The target is an Hpt domain-containing protein from uncultured Sulfitobacter sp.

Target sequence, possibly a single domain of the protein: MKEPLEAAPEQSAVKAFSRMAPATVAEMLTIFPEEKLVDLVRKYVTDTSERLAKITEAGAAHDAKTIGEQAHSIKGSSLVLGFTDMAELARALEHRAREGQPCDDIISQIRSELADLVTCL

Starting nanobody, numbered sequentially along the chain like the target: QVQLVESGGGSVQAGGSLRLSCVASGDISSFFLVGWFRQAPGKEREGVAALIPAKGKTYYADSVKGRFTVSLDNAKNTVYLQMNSLKPEDTALYYCAAEYEASFNPLNPEEYKYWGQGTQVTVSA

In silico complex, binder last:
Amino acid sequence: MKEPLEAAPEQSAVKAFSRMAPATVAEMLTIFPEEKLVDLVRKYVTDTSERLAKITEAGAAHDAKTIGEQAHSIKGSSLVLGFTDMAELARALEHRAREGQPCDDIISQIRSELADLVTCL
Amino acid sequence: QVQLVESGGGSVQAGGSLRLSCVASGDISSFFLVGWFRQAPGKEREGVAALIPAKGKTYYADSVKGRFTVSLDNAKNTVYLQMNSLKPEDTALYYCAAEYEASFNPLNPEEYKYWGQGTQVTVSA
Repeated sequence: MKEPLEAAPEQSAVKAFSRMAPATVAEMLTIFPEEKLVDLVRKYVTDTSERLAKITEAGAAHDAKTIGEQAHSIKGSSLVLGFTDMAELARALEHRAREGQPCDDIISQIRSELADLVTCL
Repeated sequence: QVQLVESGGGSVQAGGSLRLSCVASGDISSFFLVGWFRQAPGKEREGVAALIPAKGKTYYADSVKGRFTVSLDNAKNTVYLQMNSLKPEDTALYYCAAEYEASFNPLNPEEYKYWGQGTQVTVSA
């Protein structure tokens, strides 16, 4: 018995979506074609990495205010796209920066999460 | 201020090997991408090999796959390019490059902000 061609599973072009909350992916795909959602995720990665570069520079300058502002923005965009692990890291970074606590380990974790997304796209 | 300094270039005969080194002045693990590029006379600069320090993921141009290996030594702030089975068409000025921002095109030189001065590799027939 042969399966219909249209029932064949999709290739894993959507690997990055597995890092998003499943409900968010499902909702977004009712609004956007898959290609458009991939573009939004690529834009998110680019924008987040730019903010991370500013955070790295701000850390060297002991500029906790800039770290907190950039972390707040990463948290917001992460929640919109359902990157809940990134949102939690960004929330923790914002909190530590506000309290004058060390940030290097969280910054490294955020960089690692971005690297995972890049390798899925 | 980020500075990248290449070394290890030279002249070899076809089939030979060279190892290039690139020392970074800052913490190399803070870069999202590090890579090796080359430019032969009269040609455009092209990507040879790249690495994402956080994950150890590597990328290679098809023309060098199986012959070249990019690697990283965090303790020495150094990225290496091991070049084996060298061919005359590998003759070029080789550059180390690095970038803090993510990229989906790691072998594209336009994605990199920081560059070394280059080291010459010449491969004789």

Every structure and binding effect here comes from computation, and none has been measured.

What happens when the binder takes Ile52Leu and Ala54Gly together in CDR2? The modelled interface deteriorates sharply, and the starting design remains the template. Ile52 only grazes the target's Ala115, Val118 and Thr119, and Ala54 its Ser112 and Ala115, yet the candidate has no reliable placement. Such light contacts hardly explain the result. A change in loop shape is possible, but neither swap can be singled out.

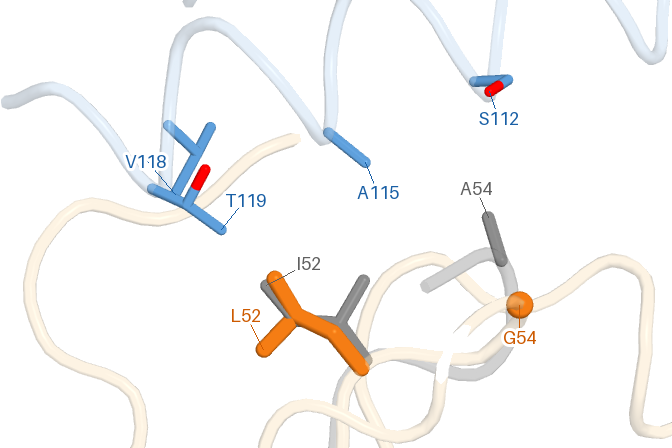
Ile52Leu and Ala54Gly are laid onto the template's pose near target Ser112, Ala115, Val118 and Thr119, with old side chains gray, new ones orange and target residues blue. In every panel, a dashed line is a polar contact in that particular model; only those that persist from model to model count as bonds in the text.

How does Phe104Trp, in CDR3, fare? It brings a large predicted loss and is dropped. Phe104 rests against the target's Arg42, Val45, Val118 and Leu121, a largely nonpolar patch. With tryptophan no dependable binding arrangement emerges, perhaps because its double ring is too bulky for the site.

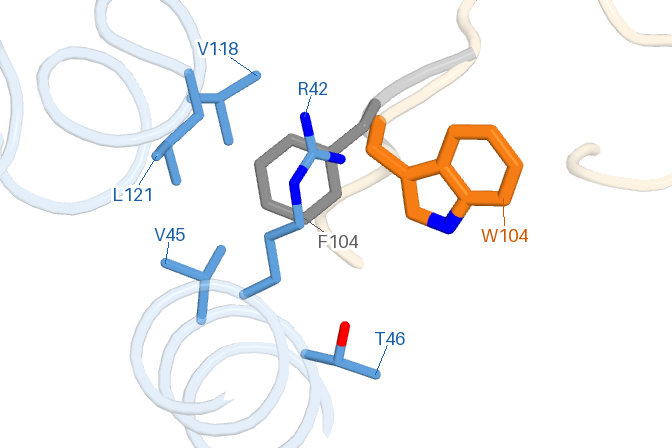
Phe104Trp is overlaid on the template's pose beside target Arg42, Val45, Thr46, Val118 and Leu121.

What does Phe32Val do in CDR1? The modelled interface deteriorates badly, so the template stands. Phe32 covers the target's hydrophobic Leu114, Ala115 and Val118, whereas the valine candidate cannot be placed with confidence. Valine is also nonpolar, but probably too short to span this surface.

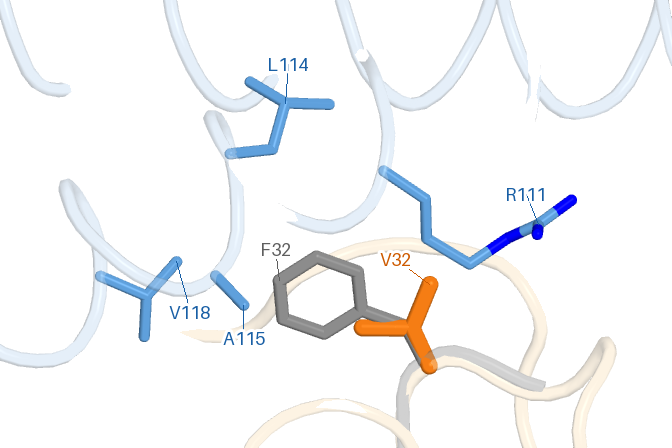
Phe32Val is overlaid on the template's pose with target Arg111, Leu114, Ala115 and Val118.

What comes of Ser30Ala, also in CDR1? This is a predicted gain, and the candidate becomes the template. Ser30 only brushes the target's Arg111, while Ala30 hydrogen-bonds to it through the backbone. A methyl group cannot make such a bond, so alanine may help by letting the loop settle differently.

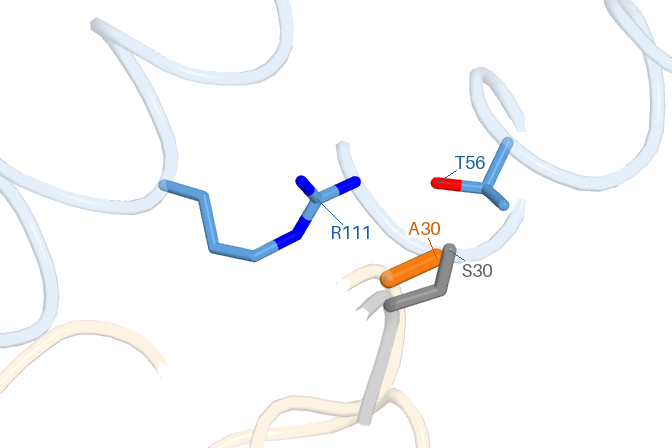
Ser30Ala is shown with target Thr56 and Arg111.

What about Ala102Trp in CDR3? The modelled interface improves, and the swap is carried forward. Tryptophan keeps alanine's backbone hydrogen bond to the target's Ser49 and adds packing against its Val45 and Val118. The binder's Phe104 gives up Val118, while its Phe32 now reaches the target's Leu52 and Arg111. Covering more nonpolar surface is the likely benefit.

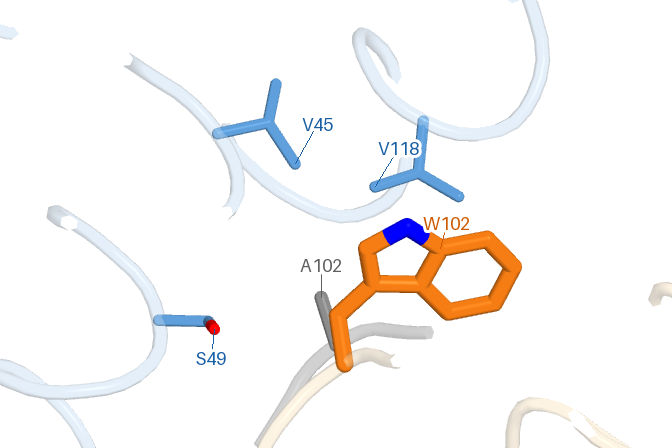
Ala102Trp is shown with target Val45, Ser49 and Val118.

How does a candidate with Ile52Met in CDR2 and Tyr100Leu in CDR3 compare? The predicted loss is large, and both swaps are discarded. In the template, Ile52 skims the target's Ala115 and Val118, and Tyr100 lies across its Ala53, Thr56 and Glu57. The candidate has no trustworthy pose. Leucine lacks tyrosine's reach and flat ring, but either swap could be responsible.

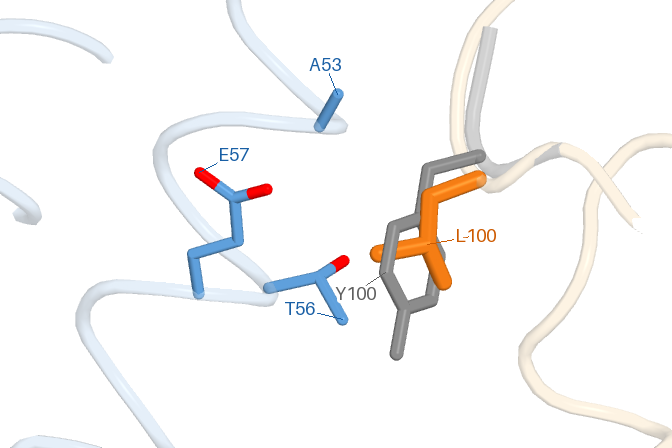
Tyr100Leu is overlaid on the template's pose near target Ala53, Thr56 and Glu57.

What follows from Glu101Gln and Tyr114Lys, both in the binder's CDR3? Together they give a predicted gain and enter the template. Glu101 touches the target's Ala53 and Glu50, putting like charges close together. Neutral Gln101 loses Ala53 but stays against Glu50 without that repulsion. The binder's Tyr114 only grazes the target's Glu57, and Lys114 makes no lasting contact. Charge relief is a plausible explanation, though the swaps are not tested separately.

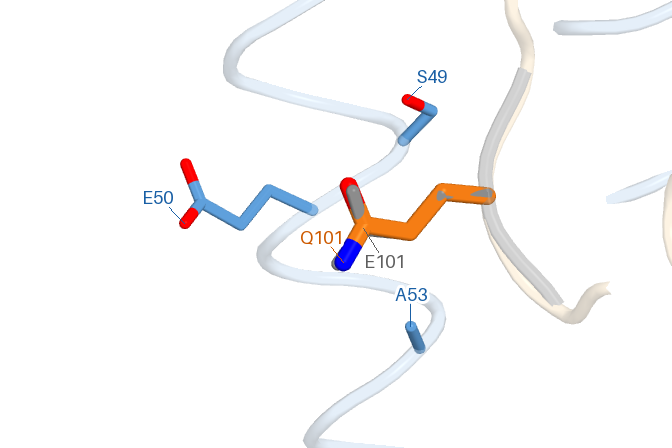
Glu101Gln is shown with target Ser49, Glu50 and Ala53.

Where do Ala30Leu and Gln101Ala take the design? The modelled interface improves, making this the new template. Leu30 retains the backbone hydrogen bond to the target's Arg111 and extends to its Thr56, whose methyl group suits a nonpolar partner. Ala101 keeps glutamine's contact with the target's Glu50 and also nestles against Ser49. Either change, or both, may tighten the fit.

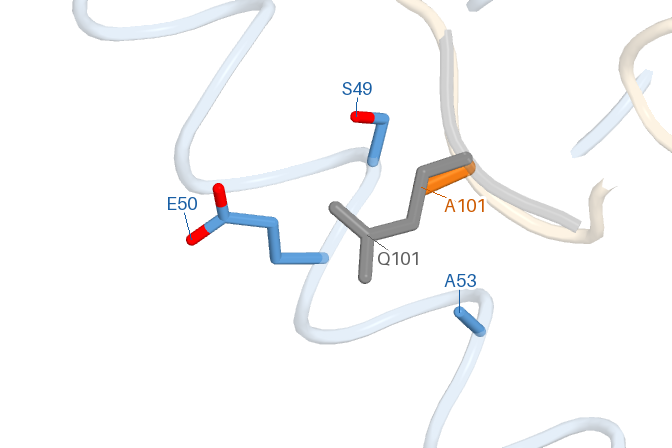
Gln101Ala is shown with target Ser49, Glu50 and Ala53.

What is the effect of Tyr100Ser? A large predicted loss follows, and tyrosine stays. Serine still meets the target's Ala53 but falls short of Thr56 and Glu57, and the binder's Phe32 loses the target's Leu52. A hydroxyl without the ring appears unable to do tyrosine's job.

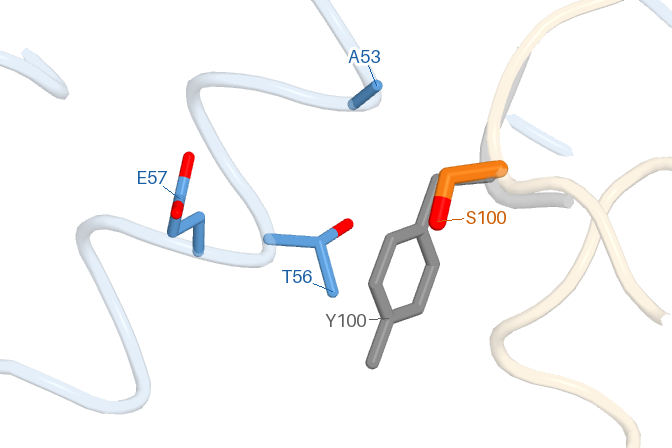
Tyr100Ser is shown with target Ala53, Thr56 and Glu57.

How do Leu30Phe and Phe32His work together in CDR1? The modelled interface deteriorates greatly, leaving the template unchanged. Leu30 normally engages the target's Thr56 and Arg111, and Phe32 its Leu52, Arg111, Leu114, Ala115 and Val118. With these swaps, the binder's placement becomes uncertain. Histidine may be too polar for that patch, or phenylalanine too bulky at position 30.

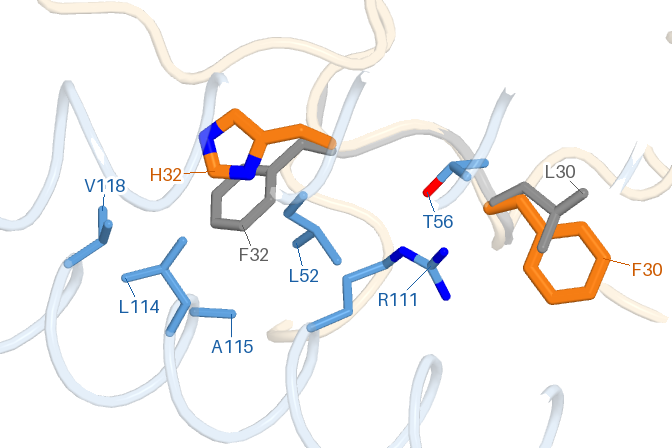
Leu30Phe and Phe32His are overlaid on the template's pose with target Leu52, Thr56, Arg111, Leu114, Ala115 and Val118.

What if Leu30Ser and Trp102Ala restore the starting residues at those positions? The result is a heavy predicted loss, and the template is kept. The backbone hydrogen bonds to the target's Arg111 and Ser49 survive, so serine too can make the Arg111 bond. However, the packing against target Thr56, Val45 and Val118 goes from these positions, and Phe32 loses Leu52. The binder's Lys55 leaves the target's Thr119, gaining a hydrogen bond to Ser112 and packing against Asp116. These polar contacts apparently cannot replace the nonpolar ones.

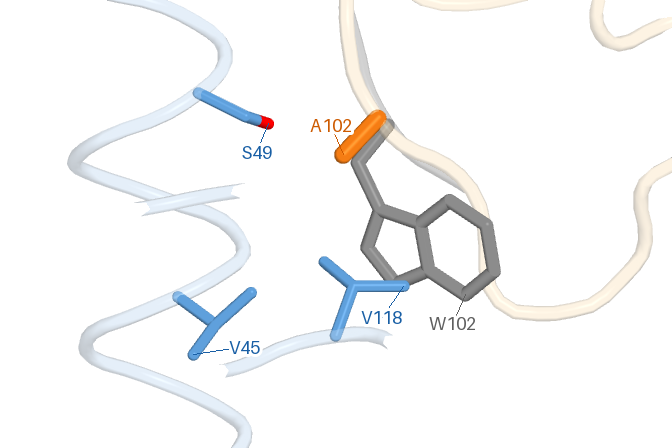
Trp102Ala is shown with target Val45, Ser49 and Val118.

And Leu30Ser paired with Tyr100Val? The modelled interface deteriorates steeply, so neither swap is adopted. Ser30 loses the target's Thr56 and the hydrogen bond to Arg111, while Val100 keeps only Ala53, giving up Thr56 and Glu57. The binder's Ala101 also slips off the target's Ser49. Its Lys55 picks up the target's Ser112, with a hydrogen bond, and Ala115, but this seems not to offset shortening both side chains.

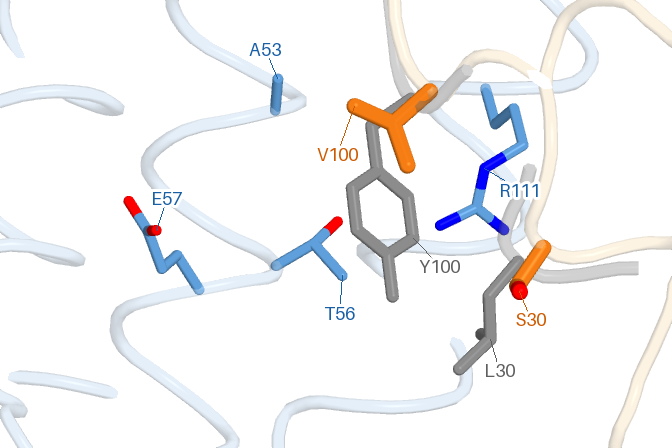
Leu30Ser and Tyr100Val are shown with target Ala53, Thr56, Glu57 and Arg111.

What does Phe104Met change? It produces a predicted loss, though a milder one than tryptophan does here, and is set aside. Methionine holds on to the target's Arg42 but misses Val45 and Leu121. With both a larger ring and a flexible chain faring worse, the site seems to favor phenylalanine's particular shape.

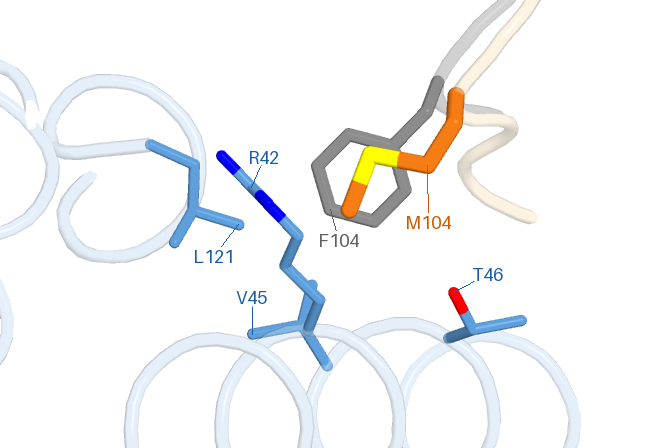
Phe104Met is shown with target Arg42, Val45, Thr46 and Leu121.

How does the binder respond to Tyr100Gln? The predicted loss is large, and the template is retained. Glutamine touches the target's Ala53 but not Thr56 or Glu57. In CDR1, Leu30 loses its hydrogen bond to the target's Arg111, and Phe32 its contact with Leu52. Tyrosine may therefore both cover the helix and help hold the neighboring loop in place.

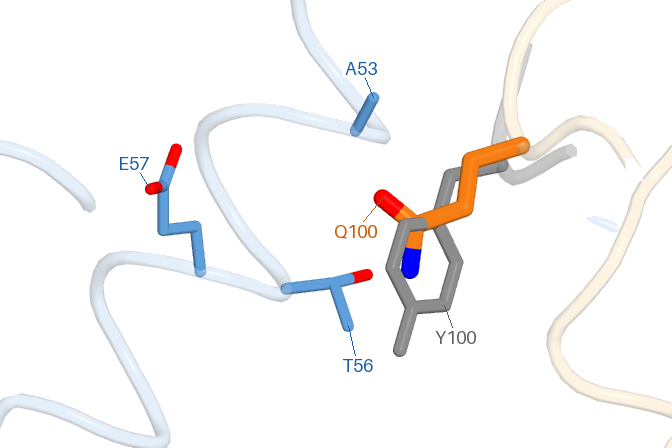
Tyr100Gln is shown with target Ala53, Thr56 and Glu57.

What happens with Phe32Trp and Tyr100Lys? The modelled interface deteriorates severely, and the swaps are not kept. The template has Phe32 on the patch around the target's Leu114 and Tyr100 on its Ala53, Thr56 and Glu57, but the candidate yields no credible pose. Lysine could in principle pair with Glu57, yet it lacks the ring, and tryptophan may crowd its site. Their effects cannot be separated.

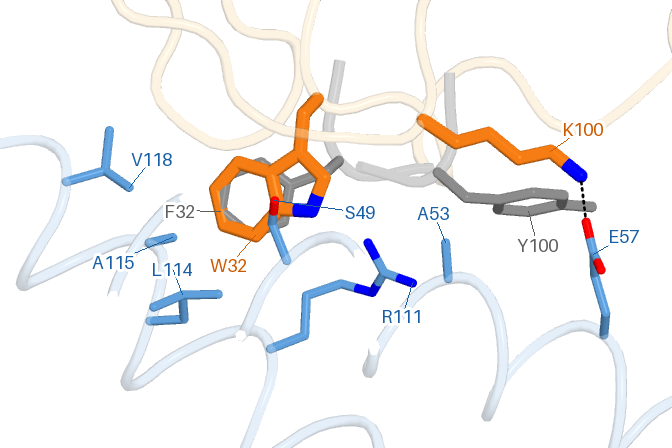
Phe32Trp and Tyr100Lys are overlaid on the template's pose with target Ser49, Ala53, Glu57, Arg111, Leu114, Ala115 and Val118.

Which design is best overall? It is the template carrying Ser30Leu, Glu101Ala, Ala102Trp and Tyr114Lys relative to the start, with a large predicted gain and a confidently modelled interface.

Its sequence: QVQLVESGGGSVQAGGSLRLSCVASGDISLFFLVGWFRQAPGKEREGVAALIPAKGKTYYADSVKGRFTVSLDNAKNTVYLQMNSLKPEDTALYYCAAEYAWSFNPLNPEEYKKWGQGTQVTVSA

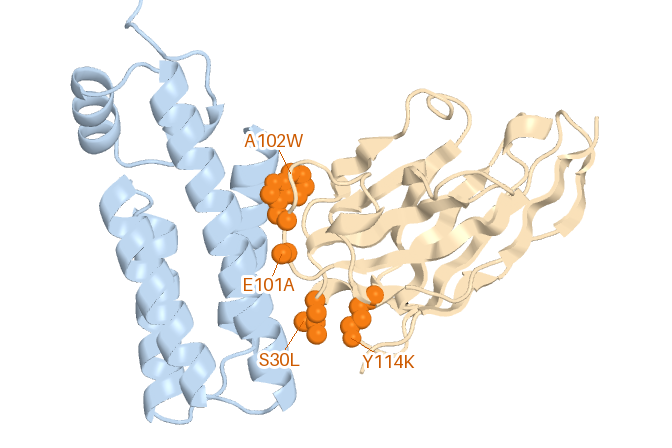
The whole final complex is shown with the target pale blue, the binder pale orange and side chains that differ from the start as orange spheres.

What does this target want from a binder? The predictions favor aromatic side chains spread across its helices. These are the binder's Phe32 on target Leu52, Arg111, Leu114, Ala115 and Val118; Tyr100 on Ala53, Thr56 and Glu57; Trp102 on Val45 and Val118; and Phe104 on Arg42, Val45 and Leu121. Around them, the models favor leucine at binder position 30 against target Thr56, a small neutral residue at 101 beside target Glu50, and backbone hydrogen bonds from 30 and 102 to target Arg111 and Ser49. The binder's Lys55 forms a salt bridge with target Asp116 and joins Lys57 against Thr119, although neither lysine is varied.

The predictions argue against shrinking the aromatic residues, replacing Tyr100 with a side chain that has no ring, or assuming that a bigger ring always helps, since tryptophan suits position 102 but not 104. More tentatively, because the evidence comes from paired swaps, they discourage a negative charge at 101 and changes at binder positions 52 and 54.